# Nanobody Design Against a Methionine Sulfoxide Reductase, Mutation by Mutation

The target is peptide-methionine (R)-S-oxide reductase from an unclassified Pseudoalteromonas, possibly one domain of it.

Target sequence: MKTCWTKHLTQEQKAVCEHGGTEYPHTGEYNNHFEKGVYACICCKLPLFDGDSKFKTGCGWPAFVKPFDNAVKYLVDETHGMKRTEVRCNKCDSHLGHVFDDGPTEEGTRYCINSICLSFDNYN

Starting nanobody, numbered straight along the chain: QVQLQESGGGLVQAGGSLRLSCTTSGLTFSDLDVSWFRQAPGEEREFVGAIDSEDGSTDYADSVKGRFTISRDNAKNTFYLQMNSLKTEDTAVYYCAAVDMNYDDVALSKIYWGQGTQVTVSS

A model of the two together, with the target as the first chain:
């Protein structure tokens, strides 16, 4: 993560986006937010997820079925003695969250994303 | 060793009621956020409702709001889905799903699924 992308962020946003923390569950602005529009990276404003890809879960973080093409990149995360796939913004390398194969849809993917790393724009 | 077991499904007439149970083991019951999903043949699993571990607040899909109620019994380590005024379109396999809300454990983001219980609503 390059500090030039995080210069405008609050310390709370940096703790997650720059340093790979996780926001407290059920507290995020977009956790219970379901509107048509685009969720973009808070750091660099790259469009990441279509609002139509968002689905309800009981997991306490925003969940999406899939990102826009080429919007994210993936890294192996072995923290806590488990192997998981970290999801980062493909443009600025900011930490977004993780992807799991336990989702409810046919695709089976659940992109579990920290709300604090997102901004939202309605369709015009 | 995490186990979720649904029960209480069956055949019921339209307008009737059923109560489903979800018994949990291998997780700390007080830390669980529990959701119910259902899957009709040829469809994807759809969200039915959820109950929050901290304040007990509930949320429901529009299609079931006012007819279904989620509750918990801490003494029995069991979550319930009370389904009233059942319609034929409620016919589905019902799943409970749990998220462990222990904030020191990566499993907080993991969903644990039960095996499902069939509910059939006849006209």

Every structure here, and every gain, loss or tie, comes from computation, not from an experiment.

## 1. D33Q

The starting design is the first current lead. The mutation is D33Q, in CDR1 of the binder: a negatively charged side chain becomes a neutral one of similar polarity. The model doesn't place the lead on the target with confidence, so we can't say what D33 touches.

Computed binding stays about level, and D33 remains in the lead. The candidate's placement is just as uncertain. One inference is that a negative charge at 33 isn't essential in this background.

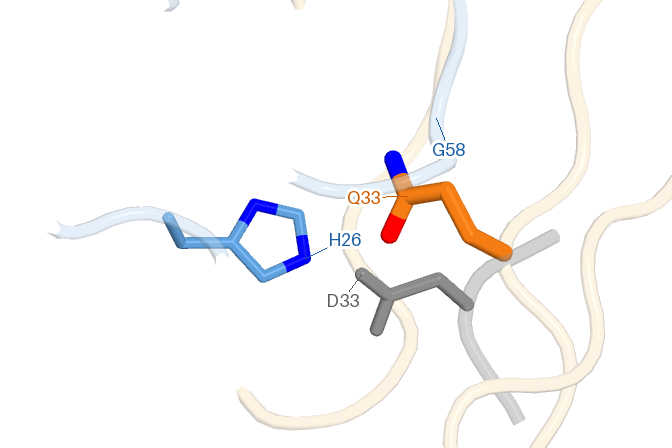
Close-up of D33Q, with the old side chain in gray, the new one in orange and the target's H26 and G58 in blue. Here and below, any dashes link polar atoms that lie close in one sampled model; the text goes by what most predictions agree on, which may be fewer bonds.

## 2. I111A

Now to CDR3, near its end. I111A trims a large hydrophobic side chain down to a single methyl group. The contacts of I111 are as unclear as those of D33, because the lead is the same.

The mutation is predicted to weaken binding, so I111 stays. No trustworthy contacts appear for A111 either. The chemistry suggests that lost hydrophobic bulk is the problem, though the model can't show where that bulk would sit.

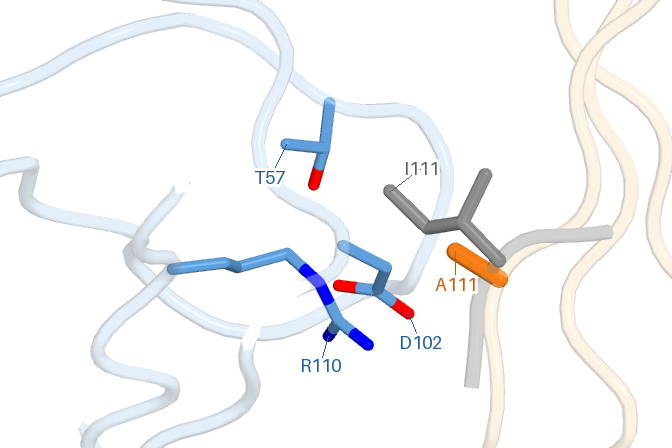
Close-up of I111A, with the target's T57, D102 and R110.

## 3. M101V + I111S

Two CDR3 mutations come together here. M101V swaps a long, flexible hydrophobic side chain for a shorter, branched one, and I111S puts a small polar group where isoleucine was. Neither old residue has a contact we can rely on.

This candidate is inferior by the score, and the lead is unchanged. The new residues have no dependable contacts. Serine, like alanine, gives up hydrophobic bulk at 111, which may contribute, but M101V changes at the same time and its share can't be separated.

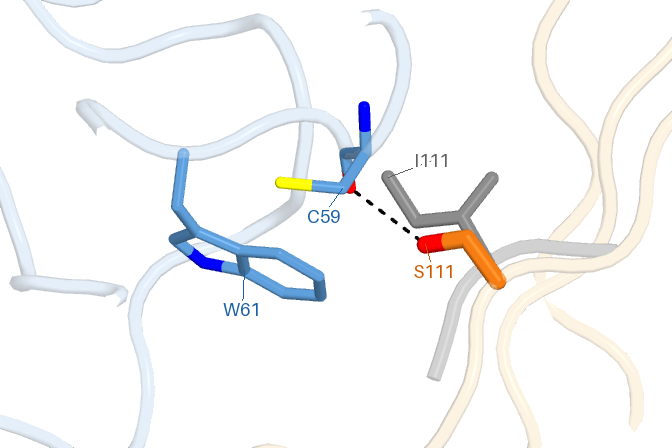
Close-up of I111S, the old binder laid onto the new pose, with the target's C59 and W61.

## 4. Y103P + V106P

Two prolines enter the middle of CDR3: Y103P removes an aromatic ring, and V106P replaces a small branched hydrophobic residue. The lead's uncertain placement again hides what Y103 and V106 touch.

The pair is disfavored by the calculation, and both original residues are kept. Proline restricts the backbone, so the loop may no longer take a shape that suits the target. That is only an inference, since the new pose is uncertain too, and the pair doesn't tell us which proline matters.

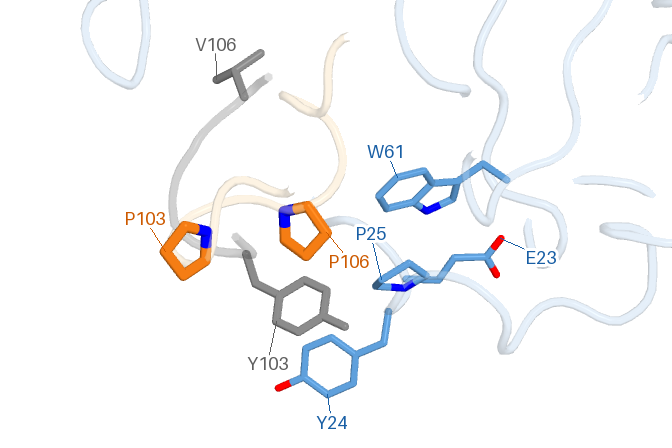
Close-up of Y103P and V106P, the old binder laid onto the new pose, with the target's E23, Y24, P25 and W61.

## 5. D33H

Back to CDR1 and position 33. D33H exchanges the acid for an aromatic ring that can still form hydrogen bonds. The partners of D33 in the lead remain unknown.

The calculation sees essentially no difference, and D33 stays. H33 has no clear partners of its own. Glutamine and histidine are both tolerated here, which fits the idea that this background doesn't depend on the acid's charge.

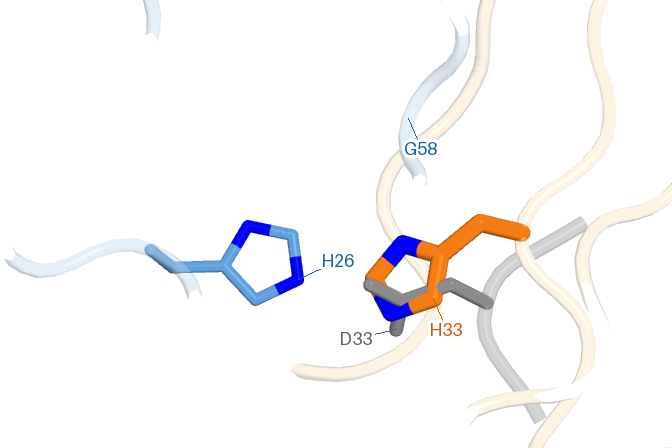
Close-up of D33H, with the target's H26 and G58.

## 6. E54Q

E54 sits in CDR2. E54Q removes its negative charge while keeping nearly the same size and the ability to hydrogen-bond. What E54 touches in the lead can't be read from the model.

Predicted binding is practically unchanged, so E54 is retained. Q54's contacts are equally unclear. A neutral, polar side chain of the same length seems to serve about as well.

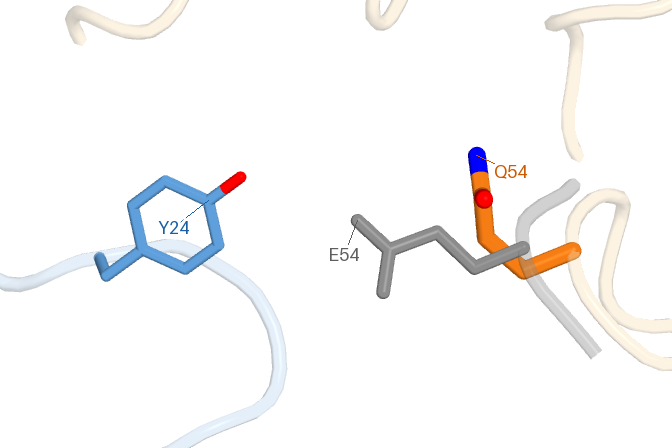
Close-up of E54Q, with the target's Y24.

## 7. I111N

I111N returns to the end of CDR3, this time with a polar side chain larger than serine. The lead is still the starting design, so the surroundings of I111 remain uncertain.

Computed binding goes down, and isoleucine is kept. N111 has no reliable contacts to explain it. Still, alanine, serine and asparagine all lack isoleucine's hydrophobic bulk, and every candidate carrying one of them falls behind.

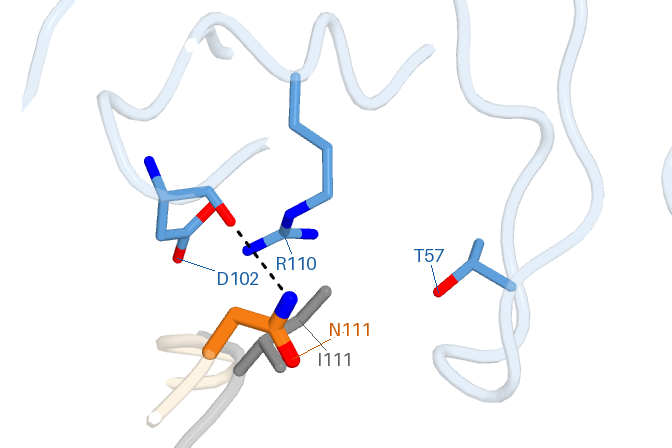
Close-up of I111N, with the target's T57, D102 and R110.

## 8. V106P

This candidate carries V106P alone, without the change at Y103. As before, the lead offers no firm contacts for V106.

The single mutation is predicted to diminish binding, and V106 stays. So this proline is unfavorable by itself, although what Y103P added to the earlier pair is still unknown. A stiffer backbone at 106 is a plausible reason, but the pose is too uncertain to confirm it.

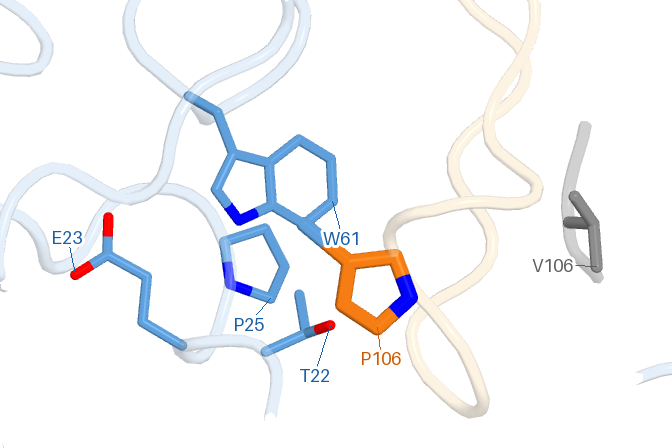
Close-up of V106P, the old binder laid onto the new pose, with the target's T22, E23, P25 and W61.

## 9. V106I

The same position receives a gentler change. V106I keeps a branched hydrophobic side chain and makes it one carbon longer. We start once more from a residue whose contacts are unknown.

Computed binding goes up by a large margin, and V106I is carried forward. The model now places the binder with confidence: I106 packs against the target's T22, W61, G97, H98, C112, I113 and N114. The added hydrophobic surface probably helps, with W61 and I113 as natural partners, but without a firm earlier pose we can't list which contacts are new.

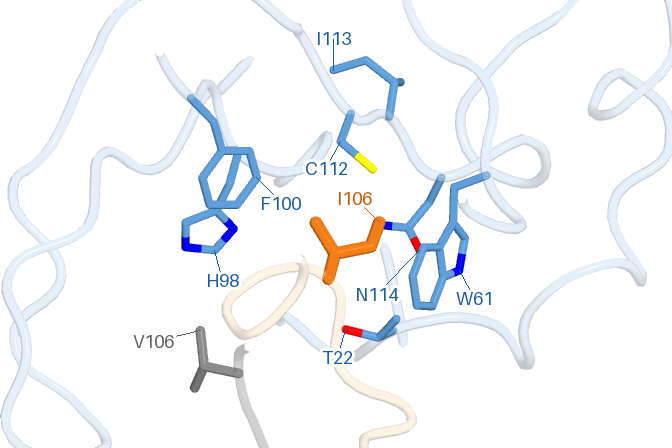
Close-up of V106I, the old binder laid onto the new pose, with the target's T22, W61, H98, F100, C112, I113 and N114.

## 10. I106L

I106L tests shape almost alone, because leucine has the same atoms as isoleucine, branched differently. In the current lead, I106 packs against the seven target residues just listed.

The candidate is inferior by the score, so I106 stays. L106 keeps six of those neighbors and loses I113. The likely reason is that leucine's branching fits this spot less well, even though its hydrophobicity is similar.

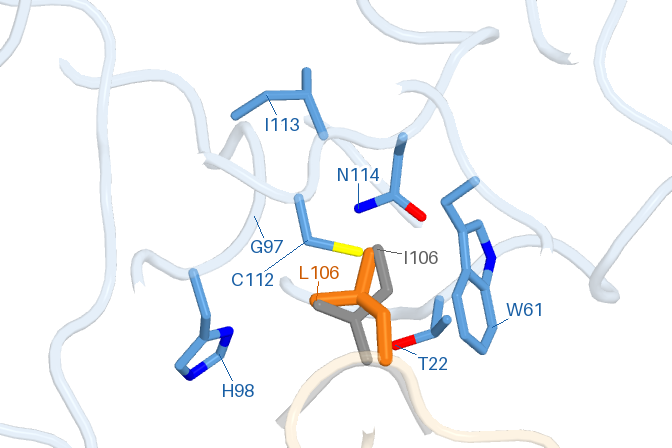
Close-up of I106L, with the target's T22, W61, G97, H98, C112, I113 and N114.

## 11. Y103D + I106Y

Y103D replaces an aromatic ring with a negative charge, and I106Y replaces a compact hydrophobic residue with a bulky aromatic one bearing a hydroxyl. In the lead, Y103 makes only slight contact with the target's W61, while I106 is packed among its seven neighbors.

Together they are predicted to weaken binding, and neither is kept. The confident placement is lost as well. Tyrosine may be too large for the space isoleucine fills, but the new charge at 103 could also contribute, and this pair can't separate them.

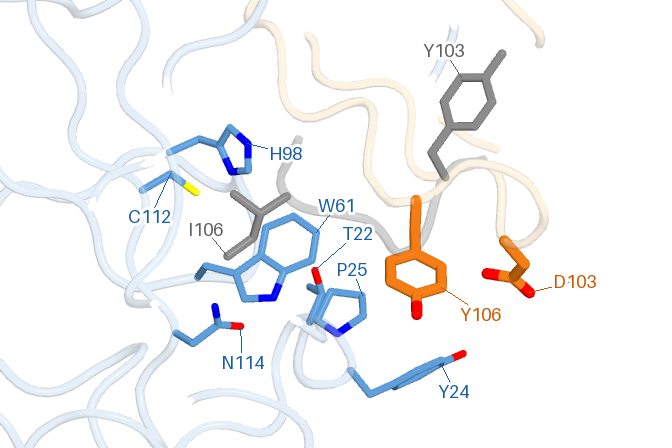
Close-up of Y103D and I106Y, the variant laid onto the earlier design's pose, with the target's T22, Y24, P25, W61, H98, C112 and N114.

## 12. S109N

S109N lengthens a small polar side chain late in CDR3. In the lead, S109 hydrogen-bonds to the target's R110 through its backbone and also through its side chain.

Computed binding goes down, and S109 remains. N109 packs on W61 but makes neither hydrogen bond to R110. Elsewhere, I106 loses its packing on G97 and N114, while A107 gains contact with R84. The larger side chain probably costs more in lost contacts than it gains at W61.

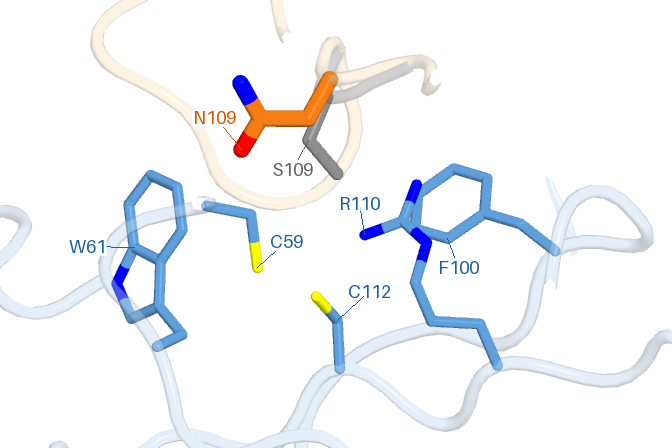
Close-up of S109N, with the target's C59, W61, F100, R110 and C112.

## 13. D104P

D104P swaps a charged CDR3 residue for a rigid, nonpolar one. D104 packs on the target's P25.

This candidate is superior by the score, and D104P joins V106I in the lead. P104 still packs on P25, and S109 now packs on W61. Yet three contacts disappear: the backbone hydrogen bond from A107 to R84, the packing of L108 on H80, and the side-chain hydrogen bond from S109 to R110. The contact list therefore doesn't explain the gain. A nonpolar residue facing P25 is one possible reason.

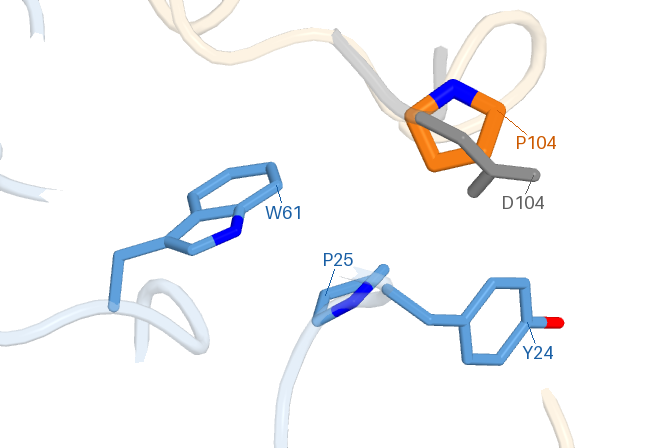
Close-up of D104P, with the target's Y24, P25 and W61.

## 14. G56D + K110M

G56D adds a negative charge in CDR2, and K110M turns a positively charged CDR3 residue into a flexible hydrophobic one. G56 has no lasting contact with the target. K110 only grazes F100, D102 and R110.

The pair is predicted to boost binding, and both mutations are carried forward. D56 still finds no stable partner, but M110 packs on M82 and F100. Also new are D52 packing on H26, a hydrogen bond from D105 to H80, and the backbone hydrogen bond from A107 to R84. Methionine suits hydrophobic neighbors better than lysine does, though how the gain divides between the two mutations is unknown.

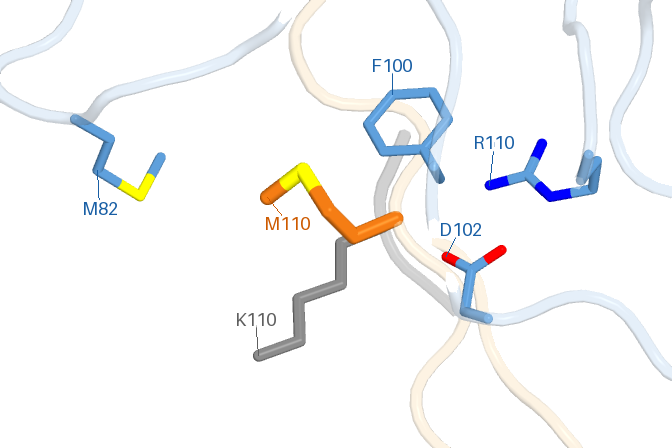
Close-up of K110M, with the target's M82, F100, D102 and R110.

## 15. I106R

I106R places a long, positively charged side chain at the middle of CDR3. In the current lead, I106 packs on T22, W61, G97, C112, I113 and N114, and its backbone hydrogen-bonds to T22.

The calculation strongly disfavors this candidate, and I106 stays. R106 makes only faint contact with T22 and Y24. Contacts elsewhere go too: D52 with H26, P104 with P25, and D105 with H80. A charged side chain is probably a poor substitute for a hydrophobic one beside W61 and I113.

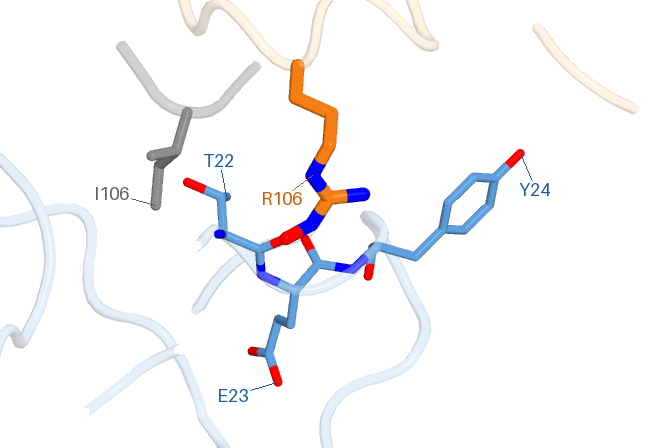
Close-up of I106R, the old binder laid onto the new pose, with the target's T22, E23 and Y24.

## 16. S109P

S109P trades a small polar residue for a rigid nonpolar one. S109 packs on W61, and its backbone hydrogen-bonds to R110.

The result is a near tie, and S109 is kept. P109 preserves both contacts, which may be why little changes. Around it, Y103 and I106 gain packing on Y24, and I106 also reaches P25. Against that, D52 loses H26, P104 loses P25, and D105 loses its hydrogen bond to T22.

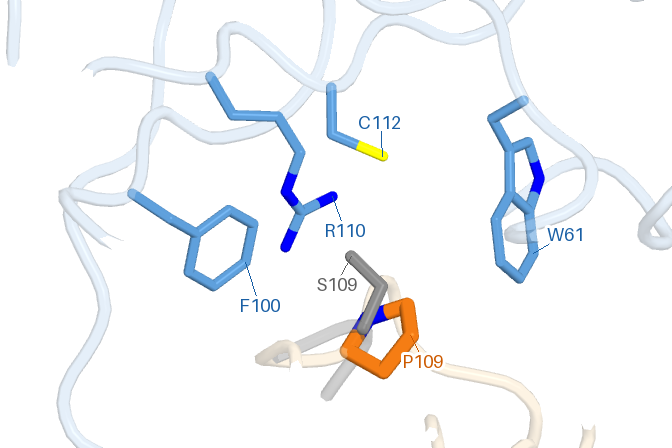
Close-up of S109P, with the target's W61, F100, R110 and C112.

## The Best Design

The best candidate carries V106I, D104P, G56D and K110M, and its predicted binding is far superior to the start's.

Final nanobody: QVQLQESGGGLVQAGGSLRLSCTTSGLTFSDLDVSWFRQAPGEEREFVGAIDSEDDSTDYADSVKGRFTISRDNAKNTFYLQMNSLKTEDTAVYYCAAVDMNYPDIALSMIYWGQGTQVTVSS

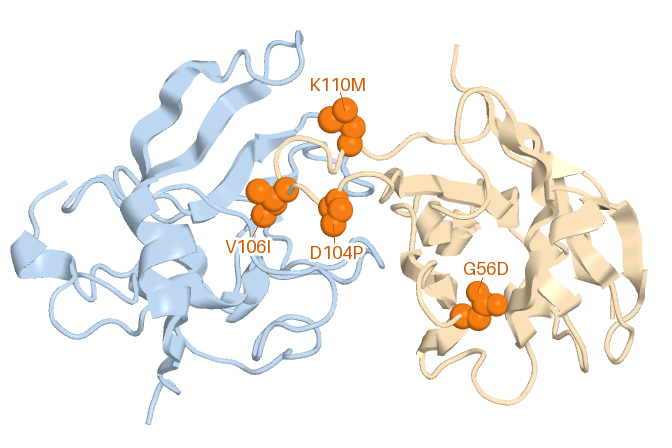
The whole final complex, with the target in pale blue, the binder in pale orange and the side chains that differ from the start as orange spheres.

## What This Target Wants From a Binder

The predictions favor a CDR3 with hydrophobic side chains at key points. Position 106 matters most clearly. Isoleucine packs there among T22, W61, G97, C112, I113 and N114, and it outscores valine, leucine and arginine. Proline was also worse than valine there, and tyrosine failed only in company with Y103D. Shape counts as well as hydrophobicity, and a positive charge is the choice to avoid.

Position 111 also favors isoleucine, which in the final model packs on C59, D102 and R110. Alanine and asparagine both lower the computed result, and so does serine when paired with M101V. At 110, methionine suits M82 and F100, with the caution that it arrived alongside G56D. At 104, proline is favored over aspartate beside P25. Proline is no general remedy, though: it hurts at 106 and changes little at 109.

Position 109 favors a residue that keeps the backbone hydrogen bond to R110 while touching W61. Serine and proline both do this, but asparagine loses the bond.

Around CDR3, polar side chains complete the modelled interface. D33 hydrogen-bonds to H26, E54 to Y24, and D59 forms a salt bridge with K56. Neutral replacements at 33 and 54 cost little, but they were judged on the starting design, whose pose was uncertain, so they may behave differently now. D59 was never varied. Nor was framework residue E44, which lies close to the target's E106, a like charge that may be unhelpful, although E44 also hydrogen-bonds to that residue's backbone.

In short, the predictions favor a well-shaped hydrophobic residue at 106, hydrophobic bulk at 110 and 111, and a small or compact residue at 109 that keeps its backbone bond.